Fitting an antibody Fv to an HMA domain-containing protein

The site on this HMA domain-containing protein posed a mixed chemical problem. Loops and short helical stretches put prolines and cysteines beside charged side chains and exposed backbone, so a binder had to cover nonpolar surface without leaving polar groups unpaired. Everything said here about binding was inferred from computed structures, and neither the structures nor the outcomes were measured.

The target sequence: MKKIMIILFSVLALNAWAQKETVVIITSASCFEGPCCKERIEEEMQFTRGVTAVDFDINSQALTVKFKTKRTDANKLREVISLLGYNADDVKANKKAHDNLPSCCQHLEFNEGG

The starting Fv: VH: QVQLVQSGAEVKKPGASVKVSCKASGYNIADIGTNWVRQAPGQGLEWIGVINAKPGFKWLDQKFKDRVTITVDKSTSTAYMELSSLRSEDTAVYYCARHTGPTYALGYWGQGTLVTVSS VL: EIVLTQSPATLSLSPGERATLSCRASESVLWYGYNFFNWFQQKPGQPPKLLIHAASTLFSGVPSRFSGSGSGTDFTLTISSLEPEDFAVYFCQQDRKYPLTFGGGTKVEIK

Modelled complex:
């Protein structure tokens, strides 16, 4: 009885540690003329801790991210996108990061003005 | 087929305002930013600002921020730039321009509007 | 604001000669392998005409005697063999950051 419960607990713990999730994050990244958005977003997200796969669709502005739930979560991924200078769902772009984007990528208005 | 046609030359007194129009044809003006650039006689080019109606975006150079208003009228396919509190150094040819579409390089230009500010 | 410095201010040459125009940016216009840098030609009484975008890509309809080179902060426009219609003023321009800025121009004039 103890050995069966220990085995079941160990199996459940191993499955939880290996668990991956997928999130779709809607971004404000819409400029794809030149090397503006897709390549940068995918590279930076791929190097983010816990991320195992990324795909950014410039037409829908949707970023699909597969990640290990033990190492990160959707809110932390939204923060990474904000620090790249883009909105990520309800998370607003960091203004300083947005203002450092190429002009073709700067199309968000901020309350502090331009 | 892309064409930008600007309003005619204007003579103004110091302190007045001027409103330059730029009528766009061959595309939907709301889908592409309209830039404004000026050139004083014998001088270089000076960028004023941009408006893109679709995302609701505009950016004005700080040198003009308090005196310039840029707008788009979608129903007439016309962009406007209004410059207030005119000075003699505002004498210039004013251009509207738009991006090529595939790039942000300014590939299409209006013919220019000479604004002369003199007493 | 990114300042563009063109040199020389005036270039006096004859038809058939090679023209080399320089432009330096006060900070890099390179971003993820792309140079946000353009060249324009302007003749008296006309609007500027786009020649080159992305530092080296010819715009549609521009003759192959025009070429652009450089990256980051230092850029060159070359006209391999001047034609009579090439005597004009040439402006460099950056679109990396707002405000967009132009160089002061290089006048290419007939010797």
């Amino acid at each position: 009885m103890k050995k069966i419960m220990i085995i079941l607990f160990s199996v459940l713990a191993l499955n939880a540690w290996a668990q991956k999730e997928t999130v779709v994050i809607i971004t404000s990244a819409s400029c794809f003329e030149g090397p503006c958005c897709k390549e940068r977003i995918e590279e930076e997200m791929q190097f983010t801790r816990g991320v195992t796969a990324v795909d950014f669709d410039i037409n829908s502005q949707a970023l699909t991210v597969k990640f290990k739930t033990k190492r990160t979560d959707a809110n932390k991924l939204r923060e990474v996108i904000s620090l790249l200078g883009y909105n990520a769902d309800d998370v607003k772009a960091n203004k300083k990061a947005h203002d450092n984007l190429p002009s073709c990528c700067q199309h968000l208005e901020f309350n502090e003005g331009g | 087929q892309v064409q930008l046609v600007q309003s005619g030359a204007e003579v103004k007194k110091p302190g007045a305002s001027v409103k330059v129009s730029c009528k766009a044809s061959g595309y939907n003006i709301a889908d592409i930013g309209t830039n404004w650039v000026r050139q004083a006689p014998g001088q270089g080019l000076e960028w004023i600002g941009v408006i893109n109606a679709k995302p609701g975006f505009k950016w004005l150079d700080q040198k003009f921020k308090d005196r310039v208003t840029i707008t788009v009228d979608k129903s007439t396919s016309t962009a406007y730039m209004e410059l207030s509190s005119l000075r003699s150094e505002d004498t210039a040819v004013y251009y509207c321009a738009r991006h090529t579409g595939p790039t942000y390089a300014l590939g299409y230009w209006g013919q220019g509007t000479l604004v002369t500010v003199s007493s | 604001e990114i300042v563009l410095t063109q040199s020389p201010a005036t270039l006096s040459l004859s038809p058939g000669e090679r023209a080399t125009l320089s432009c330096r940016a006060s900070e890099s216009v390179l971003w993820y392998g792309y140079n946000f840098f353009n060249w324009f030609q302007q003749k008296p009484g006309q609007p500027p005409k786009l020649l080159i975008h992305a530092a080296s890509t010819l715009f549609s309809g521009v003759p192959s005697r025009f070429s652009g080179s450089g990256s980051g902060t230092d850029f060159t426009l070359t006209i391999s063999s001047l034609e009579p219609e090439d005597f004009a003023v040439y402006f460099c321009q950056q679109d990396r950051k707002y405000p967009l800025t132009f160089g002061g121009g290089t006048k290419v004039e007939i010797k």

Numbering runs sequentially along each chain, without an antibody numbering scheme.

Trial 1 evaluated light-chain W31V, and this binder was predicted to bind far more weakly than the running best, then the starting design. The CDR-L1 tryptophan had rested against target C36, R40, L101 and P102, bridging two separate stretches of sequence. With valine, no reliable pose emerged. A small branched side chain probably could not span the surface that the indole had covered.

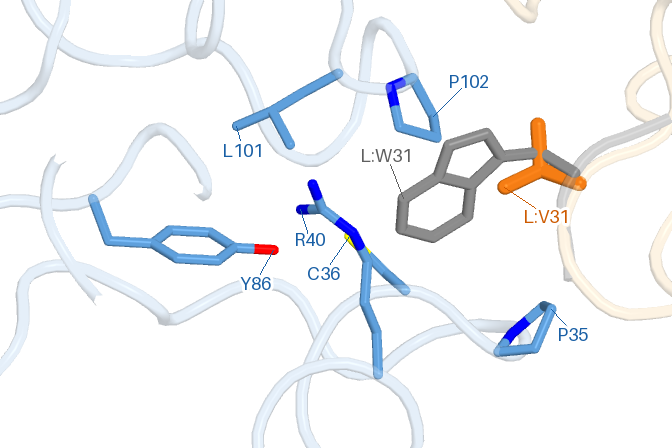
Light-chain W31V, overlaid on the earlier pose, near target C36, R40, L101 and P102, with the old side chain gray, the new one orange and the target blue. Throughout, dashed lines are the polar contacts of just the one model drawn; only those that persist from model to model count as bonds in the text.

In trial 2, the predicted effect of heavy-chain P102D and T103S with light-chain R96Y was neutral. The two CDR-H3 positions only grazed the target before and after. In CDR-L3, tyrosine gave up the arginine's hydrogen bonds to the backbone of target N100 and L101, lay against target P102, and kept the backbone-to-backbone bond with target S103. That may have been an even trade, though the three replacements were not separated.

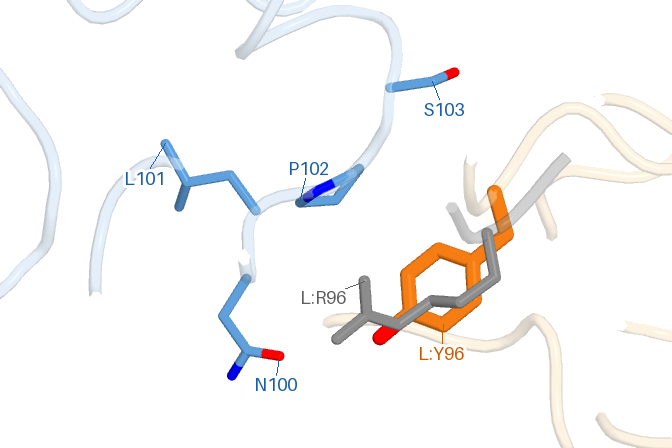
Light-chain R96Y beside target N100, L101, P102 and S103.

Under light-chain Y32D, in trial 3, the modelled interface became weaker. The CDR-L1 tyrosine had leaned on target R40 and hydrogen-bonded to target E44, whereas aspartate merely brushed target P35. An acid near an arginine can look attractive, but this one was probably too short to replace the ring, and the nearby glutamates may have disfavored its charge.

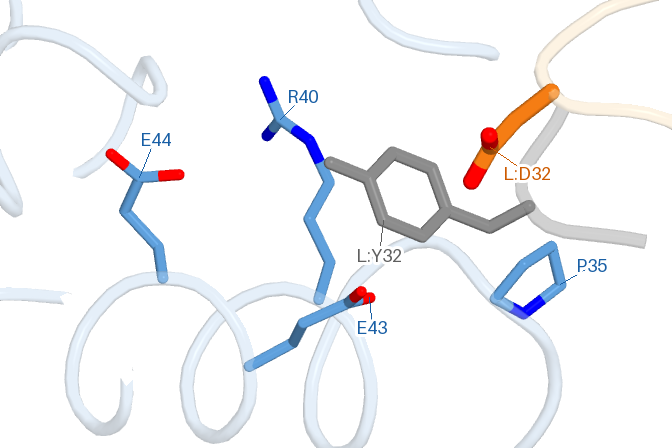
Light-chain Y32D with target P35, R40, E43 and E44.

Basically, light-chain K97R in trial 4 moved predicted binding nowhere. The CDR-L3 lysine had hardly met target N100 and S103, and arginine formed a hydrogen bond to that asparagine. Such a bond may do little more than replace one to water. The starting design remained the running best.

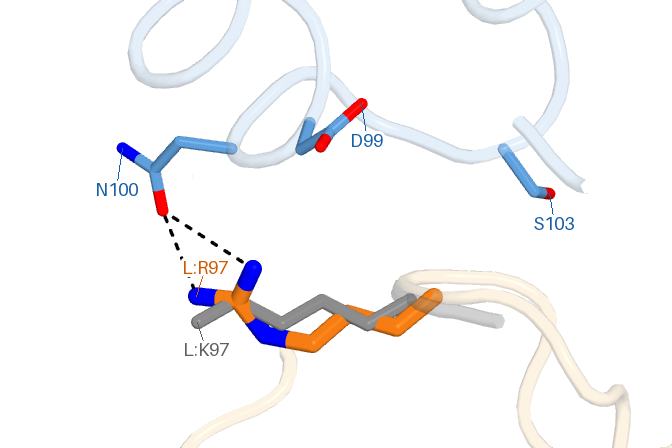
Light-chain K97R near target D99, N100 and S103.

Trial 5 combined heavy-chain G56N and F57L with light-chain R96E, and this binder was predicted to bind more weakly than the running best. In CDR-H2, position 56 lost a faint contact with target E109, and position 57 moved from target Q106 and H107 to H107 and L108. Glutamate kept the backbone bond to target S103 but lost those to N100 and L101. A carboxylate cannot donate to backbone carbonyls as arginine can, which may have contributed.

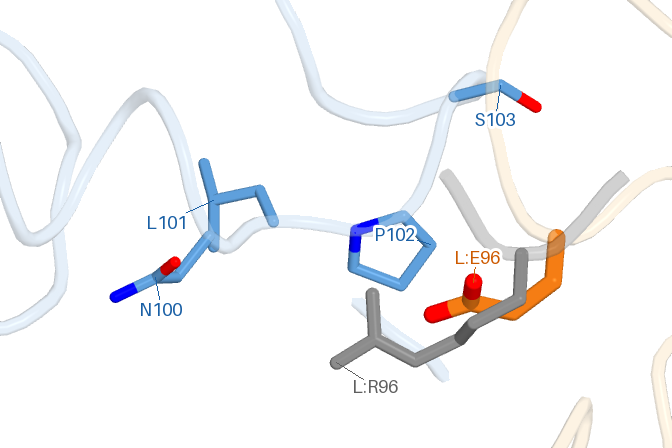
Light-chain R96E beside target N100, L101, P102 and S103.

In trial 6, the computed effect of heavy-chain W59Q with light-chain Y32Q and Y34G was negative. The CDR-H2 tryptophan's contact with target G114 disappeared, as did the contact between light-chain Y34 and target P35. Glutamine at light-chain 32 only skimmed target R40, and the pose shifted. Removing three aromatic rings probably cost too much packing, although their individual shares were unknown.

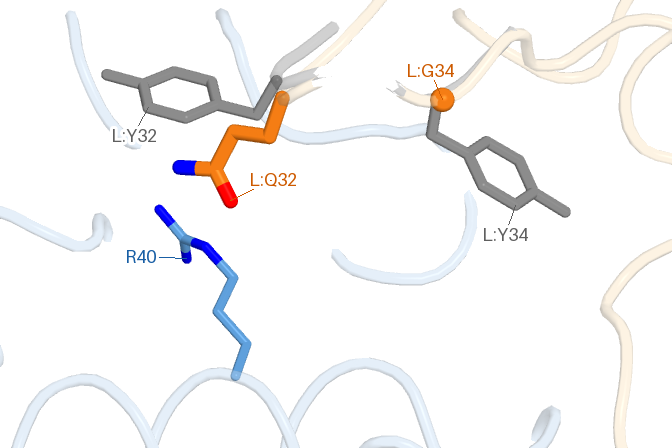
Light-chain Y32Q and Y34G near target R40, with the old binder overlaid on the new pose.

Under heavy-chain F57Y, in trial 7, the predicted interface became neither stronger nor weaker. Phenylalanine had lain against target Q106 and H107, and tyrosine kept only the histidine contact. The added hydroxyl found no hydrogen-bond partner on the target and apparently offered no advantage.

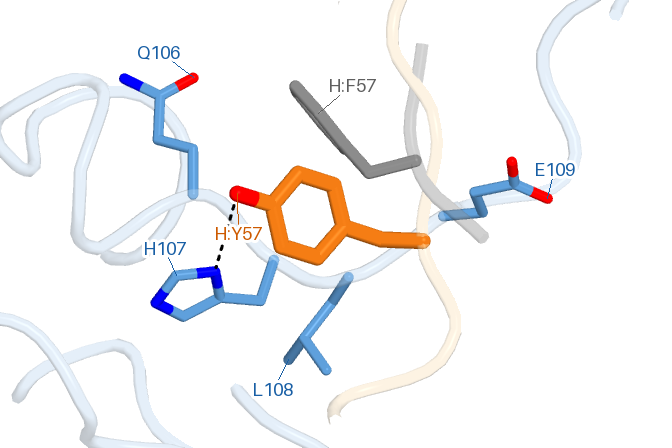
Heavy-chain F57Y alongside target Q106, H107, L108 and E109.

In trial 8, heavy-chain F57Y with light-chain Y32L and K97H pushed predicted binding sharply downward. No trustworthy pose remained from which to read new contacts. F57Y had been harmless alone, so suspicion fell on the light-chain pair, particularly the loss of the ring against target R40. The histidine, or the combination itself, could not be excluded.

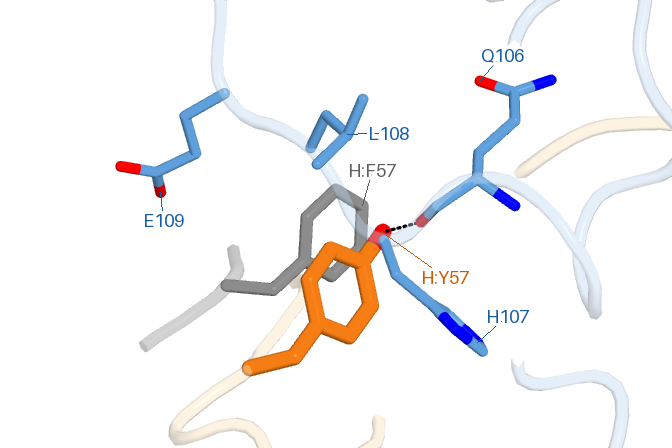
Heavy-chain F57Y with target Q106, H107, L108 and E109.

Trial 9 evaluated light-chain Y32F, and this binder was expected to bind about as strongly as the running best. Phenylalanine lost the hydrogen bond to target E44 but stayed on R40 and also packed against target E39 and E43. Since the designs with aspartate, glutamine or leucine here had all fared worse, the useful feature seemed to be a flat ring against the arginine, with the hydroxyl optional.

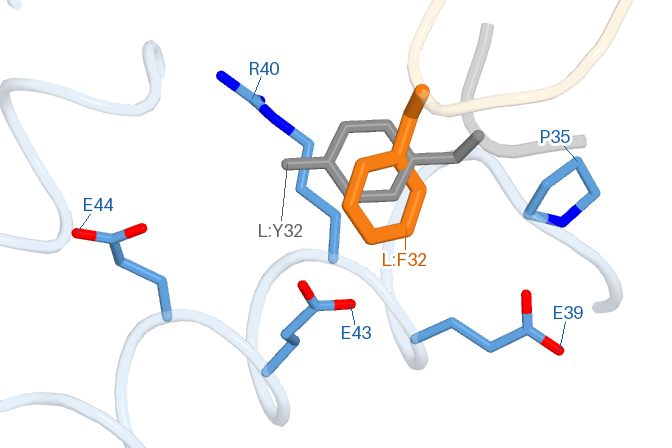
Light-chain Y32F among target E39, R40, E43 and E44.

In trial 10, the modelled effect of light-chain Y34V was neutral. This CDR-L1 position exchanged its contact with target P35 for packing on target E33 and C36, while heavy-chain Y104 picked up target F32. The new contacts plausibly made up for the missing ring. No replacement had yet been carried forward.

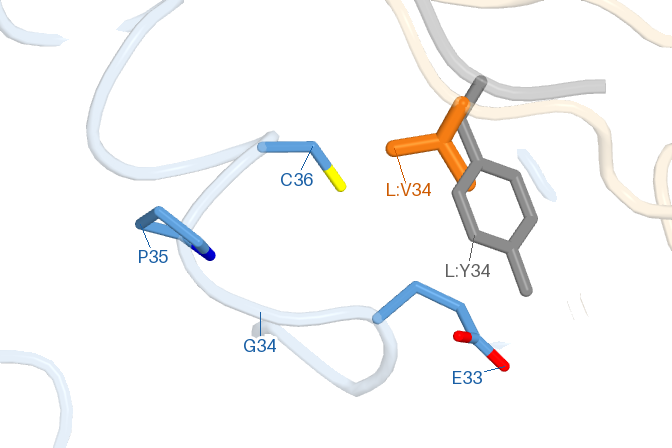
Light-chain Y34V beside target E33, G34, P35 and C36.

Under light-chain Y98N, in trial 11, the predicted interface became stronger. The CDR-L3 tyrosine had packed on target S103 and hydrogen-bonded to its backbone. Asparagine bonded to that serine through both its own backbone and its side chain. The pose also shifted, and light-chain D95 lost its backbone bond to the same serine.

The heavy chain now engaged a target loop: heavy-chain N52 and the backbone of heavy-chain G33 bonded to target E33, and heavy-chain G101 paired backbone to backbone with target G34. The benefit may have come largely from this reseating, which gave an acidic side chain hydrogen-bond donors. Y98N was carried forward as the running best.

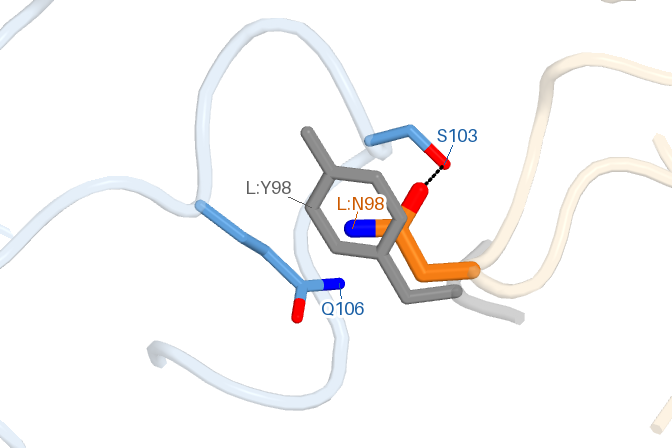
Light-chain Y98N near target S103 and Q106.

In trial 12, light-chain L100Y drove predicted binding steeply downward. The CDR-L3 leucine had scarcely reached target S103, while tyrosine packed on it and formed a hydrogen bond. Heavy-chain Y104 also gained target C36. However, the newly acquired heavy-chain bonds to target E33 and G34 all vanished. In this setting, the larger ring apparently won local contacts at the expense of more valuable distant ones.

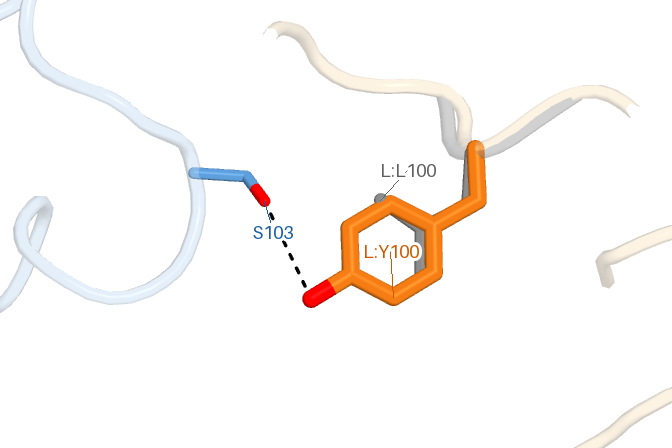
Light-chain L100Y next to target S103.

Trial 13 combined light-chain R96Y, N98F and L100Y, and this binder was predicted to bind more strongly than the running best. Light-chain Y96 lay on target P102, keeping bonds to the backbone of target N100 and S103 but not L101. Light-chain F98 retained its backbone bond to target S103 and traded the side-chain bond for packing on S103 and C104. This time light-chain Y100 only grazed target C104.

The heavy-chain bonds to target E33 and G34 survived. Heavy-chain H99 added a bond to that glutamate, and heavy-chain Y104 bonded to its backbone while moving from target S103 to C105. Light-chain F36 lost target C104, and light-chain K97 lost a backbone bond to target S103. The rings may have fitted together in a way that L100Y alone could not, but none could be credited individually. All three were carried forward as the running best.

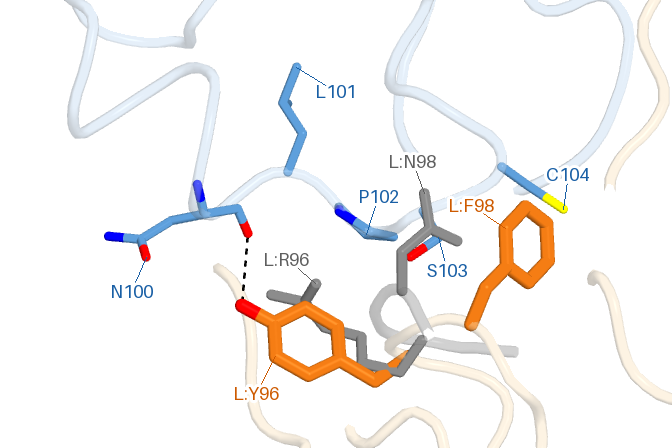
Light-chain R96Y and N98F along target N100, L101, P102, S103 and C104.

In trial 14, the predicted effect of heavy-chain P102D was negative. Proline and aspartate both made only glancing contact with target G34 and P35, so the contacts did not explain the result. Proline may have held CDR-H3 in shape, or the new charge may have been unwelcome near target E33. The replacement had been tolerated within trial 2, before the pose shifted.

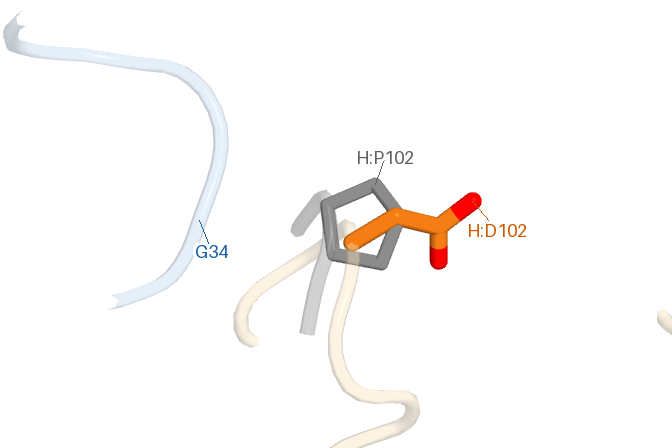
Heavy-chain P102D near target G34.

Under heavy-chain A30T, G56D and P102D, in trial 15, the computed interface became weaker. The CDR-H1 threonine, like alanine, made no lasting contact, while the aspartates at 56 and 102 just brushed target N111 and P35, respectively. Light-chain K97 gained packing on target N100, but the heavy chain lost the G33 bond to target E33, the G101 bond to target G34 and the K54 contact with target F32. A looser hold on that loop probably explained the decline.

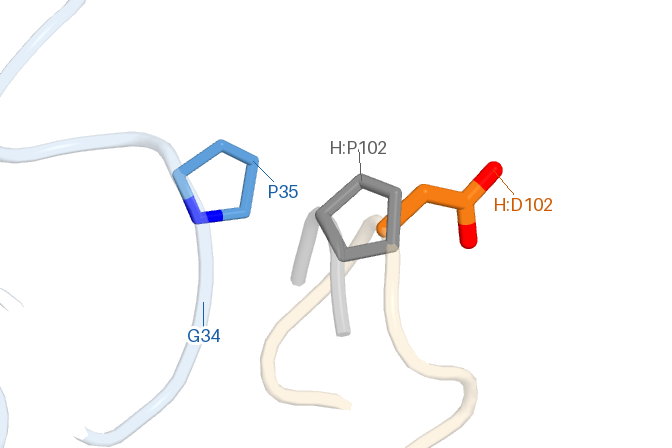
Heavy-chain P102D near target G34 and P35.

Basically, heavy-chain T103S in trial 16 left predicted binding where it was. Both side chains sat at the fringe of target G34, so the threonine methyl group seemed to contribute little. The running best was kept.

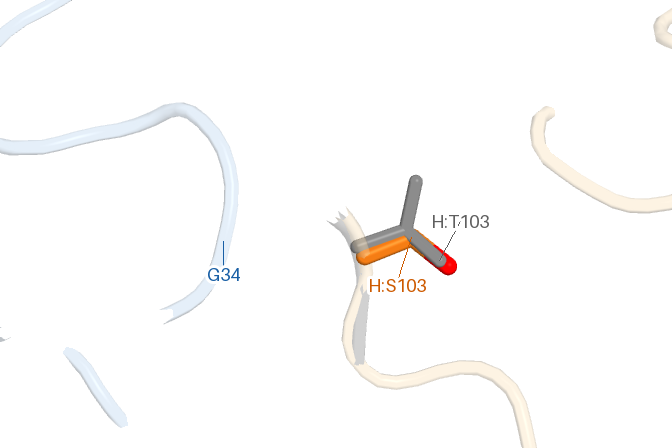
Heavy-chain T103S beside target G34.

Trial 17 evaluated heavy-chain G56D, P102D and T103S, and this binder was predicted to bind more weakly than the running best. The aspartates only skimmed target G114 and P35, respectively, and the serine had no steady contact. Heavy-chain N52 replaced K54 against target F32, heavy-chain Y104 left target C105, and the bond between heavy-chain G101 and target G34 was lost again. P102D, unfavorable alone, was the likeliest contributor.

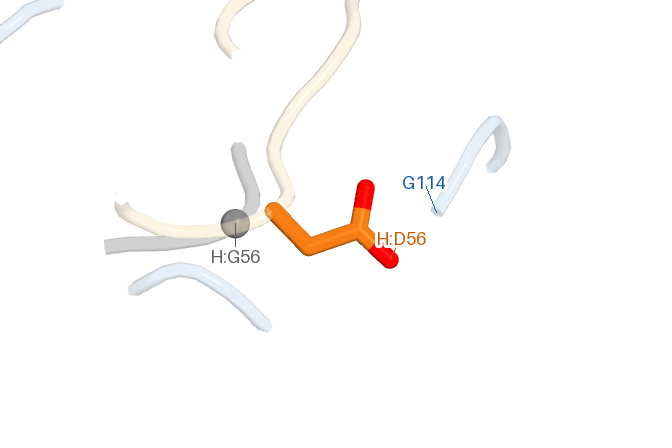
Heavy-chain G56D near target G114.

The overall best was the design from trial 13, which differed from the start by light-chain R96Y, Y98F and L100Y. It had a confidently modelled interface and was predicted to bind far better than the starting Fv.

Its sequence: VH: QVQLVQSGAEVKKPGASVKVSCKASGYNIADIGTNWVRQAPGQGLEWIGVINAKPGFKWLDQKFKDRVTITVDKSTSTAYMELSSLRSEDTAVYYCARHTGPTYALGYWGQGTLVTVSS VL: EIVLTQSPATLSLSPGERATLSCRASESVLWYGYNFFNWFQQKPGQPPKLLIHAASTLFSGVPSRFSGSGSGTDFTLTISSLEPEDFAVYFCQQDYKFPYTFGGGTKVEIK

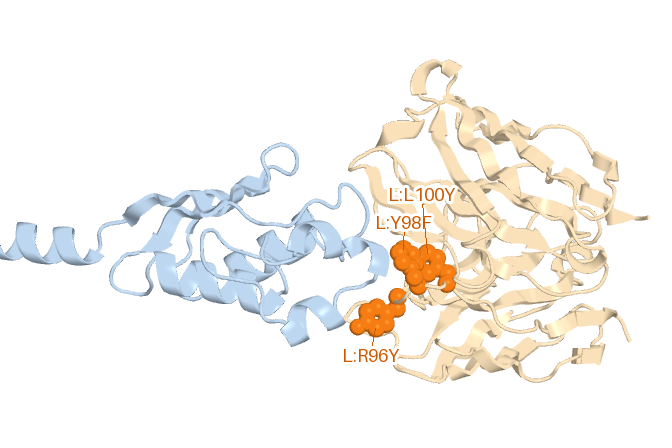
The whole final complex, with the target pale blue, the binder pale orange and the side chains that differ from the start as orange spheres.

Overall, the predictions favored a binder that held two target segments at once. On the loop from target F32 to C36, they favored hydrogen-bond donors around E33, supplied by heavy-chain N52, H99 and the G33 backbone, plus backbone pairing between heavy-chain G101 and target G34. Along target N100 to C105, they favored backbone hydrogen bonds backed by aromatic rings at light-chain 96 and 98, introduced together with light-chain Y100. Heavy-chain Y104 and light-chain W31 bridged the two segments, and light-chain 32 did best with tyrosine or phenylalanine against target R40.

Conservative replacements at heavy-chain 57 and 103 and light-chain 97, and valine at light-chain 34, made little predicted difference where tested alone. The predictions argued against shrinking light-chain W31, removing the ring at light-chain 32, placing aspartate at heavy-chain 102 in the later pose, and adding light-chain Y100 without its aromatic neighbors. An extra local hydrogen bond was a poor bargain when it came with losing the hold on target E33 and G34.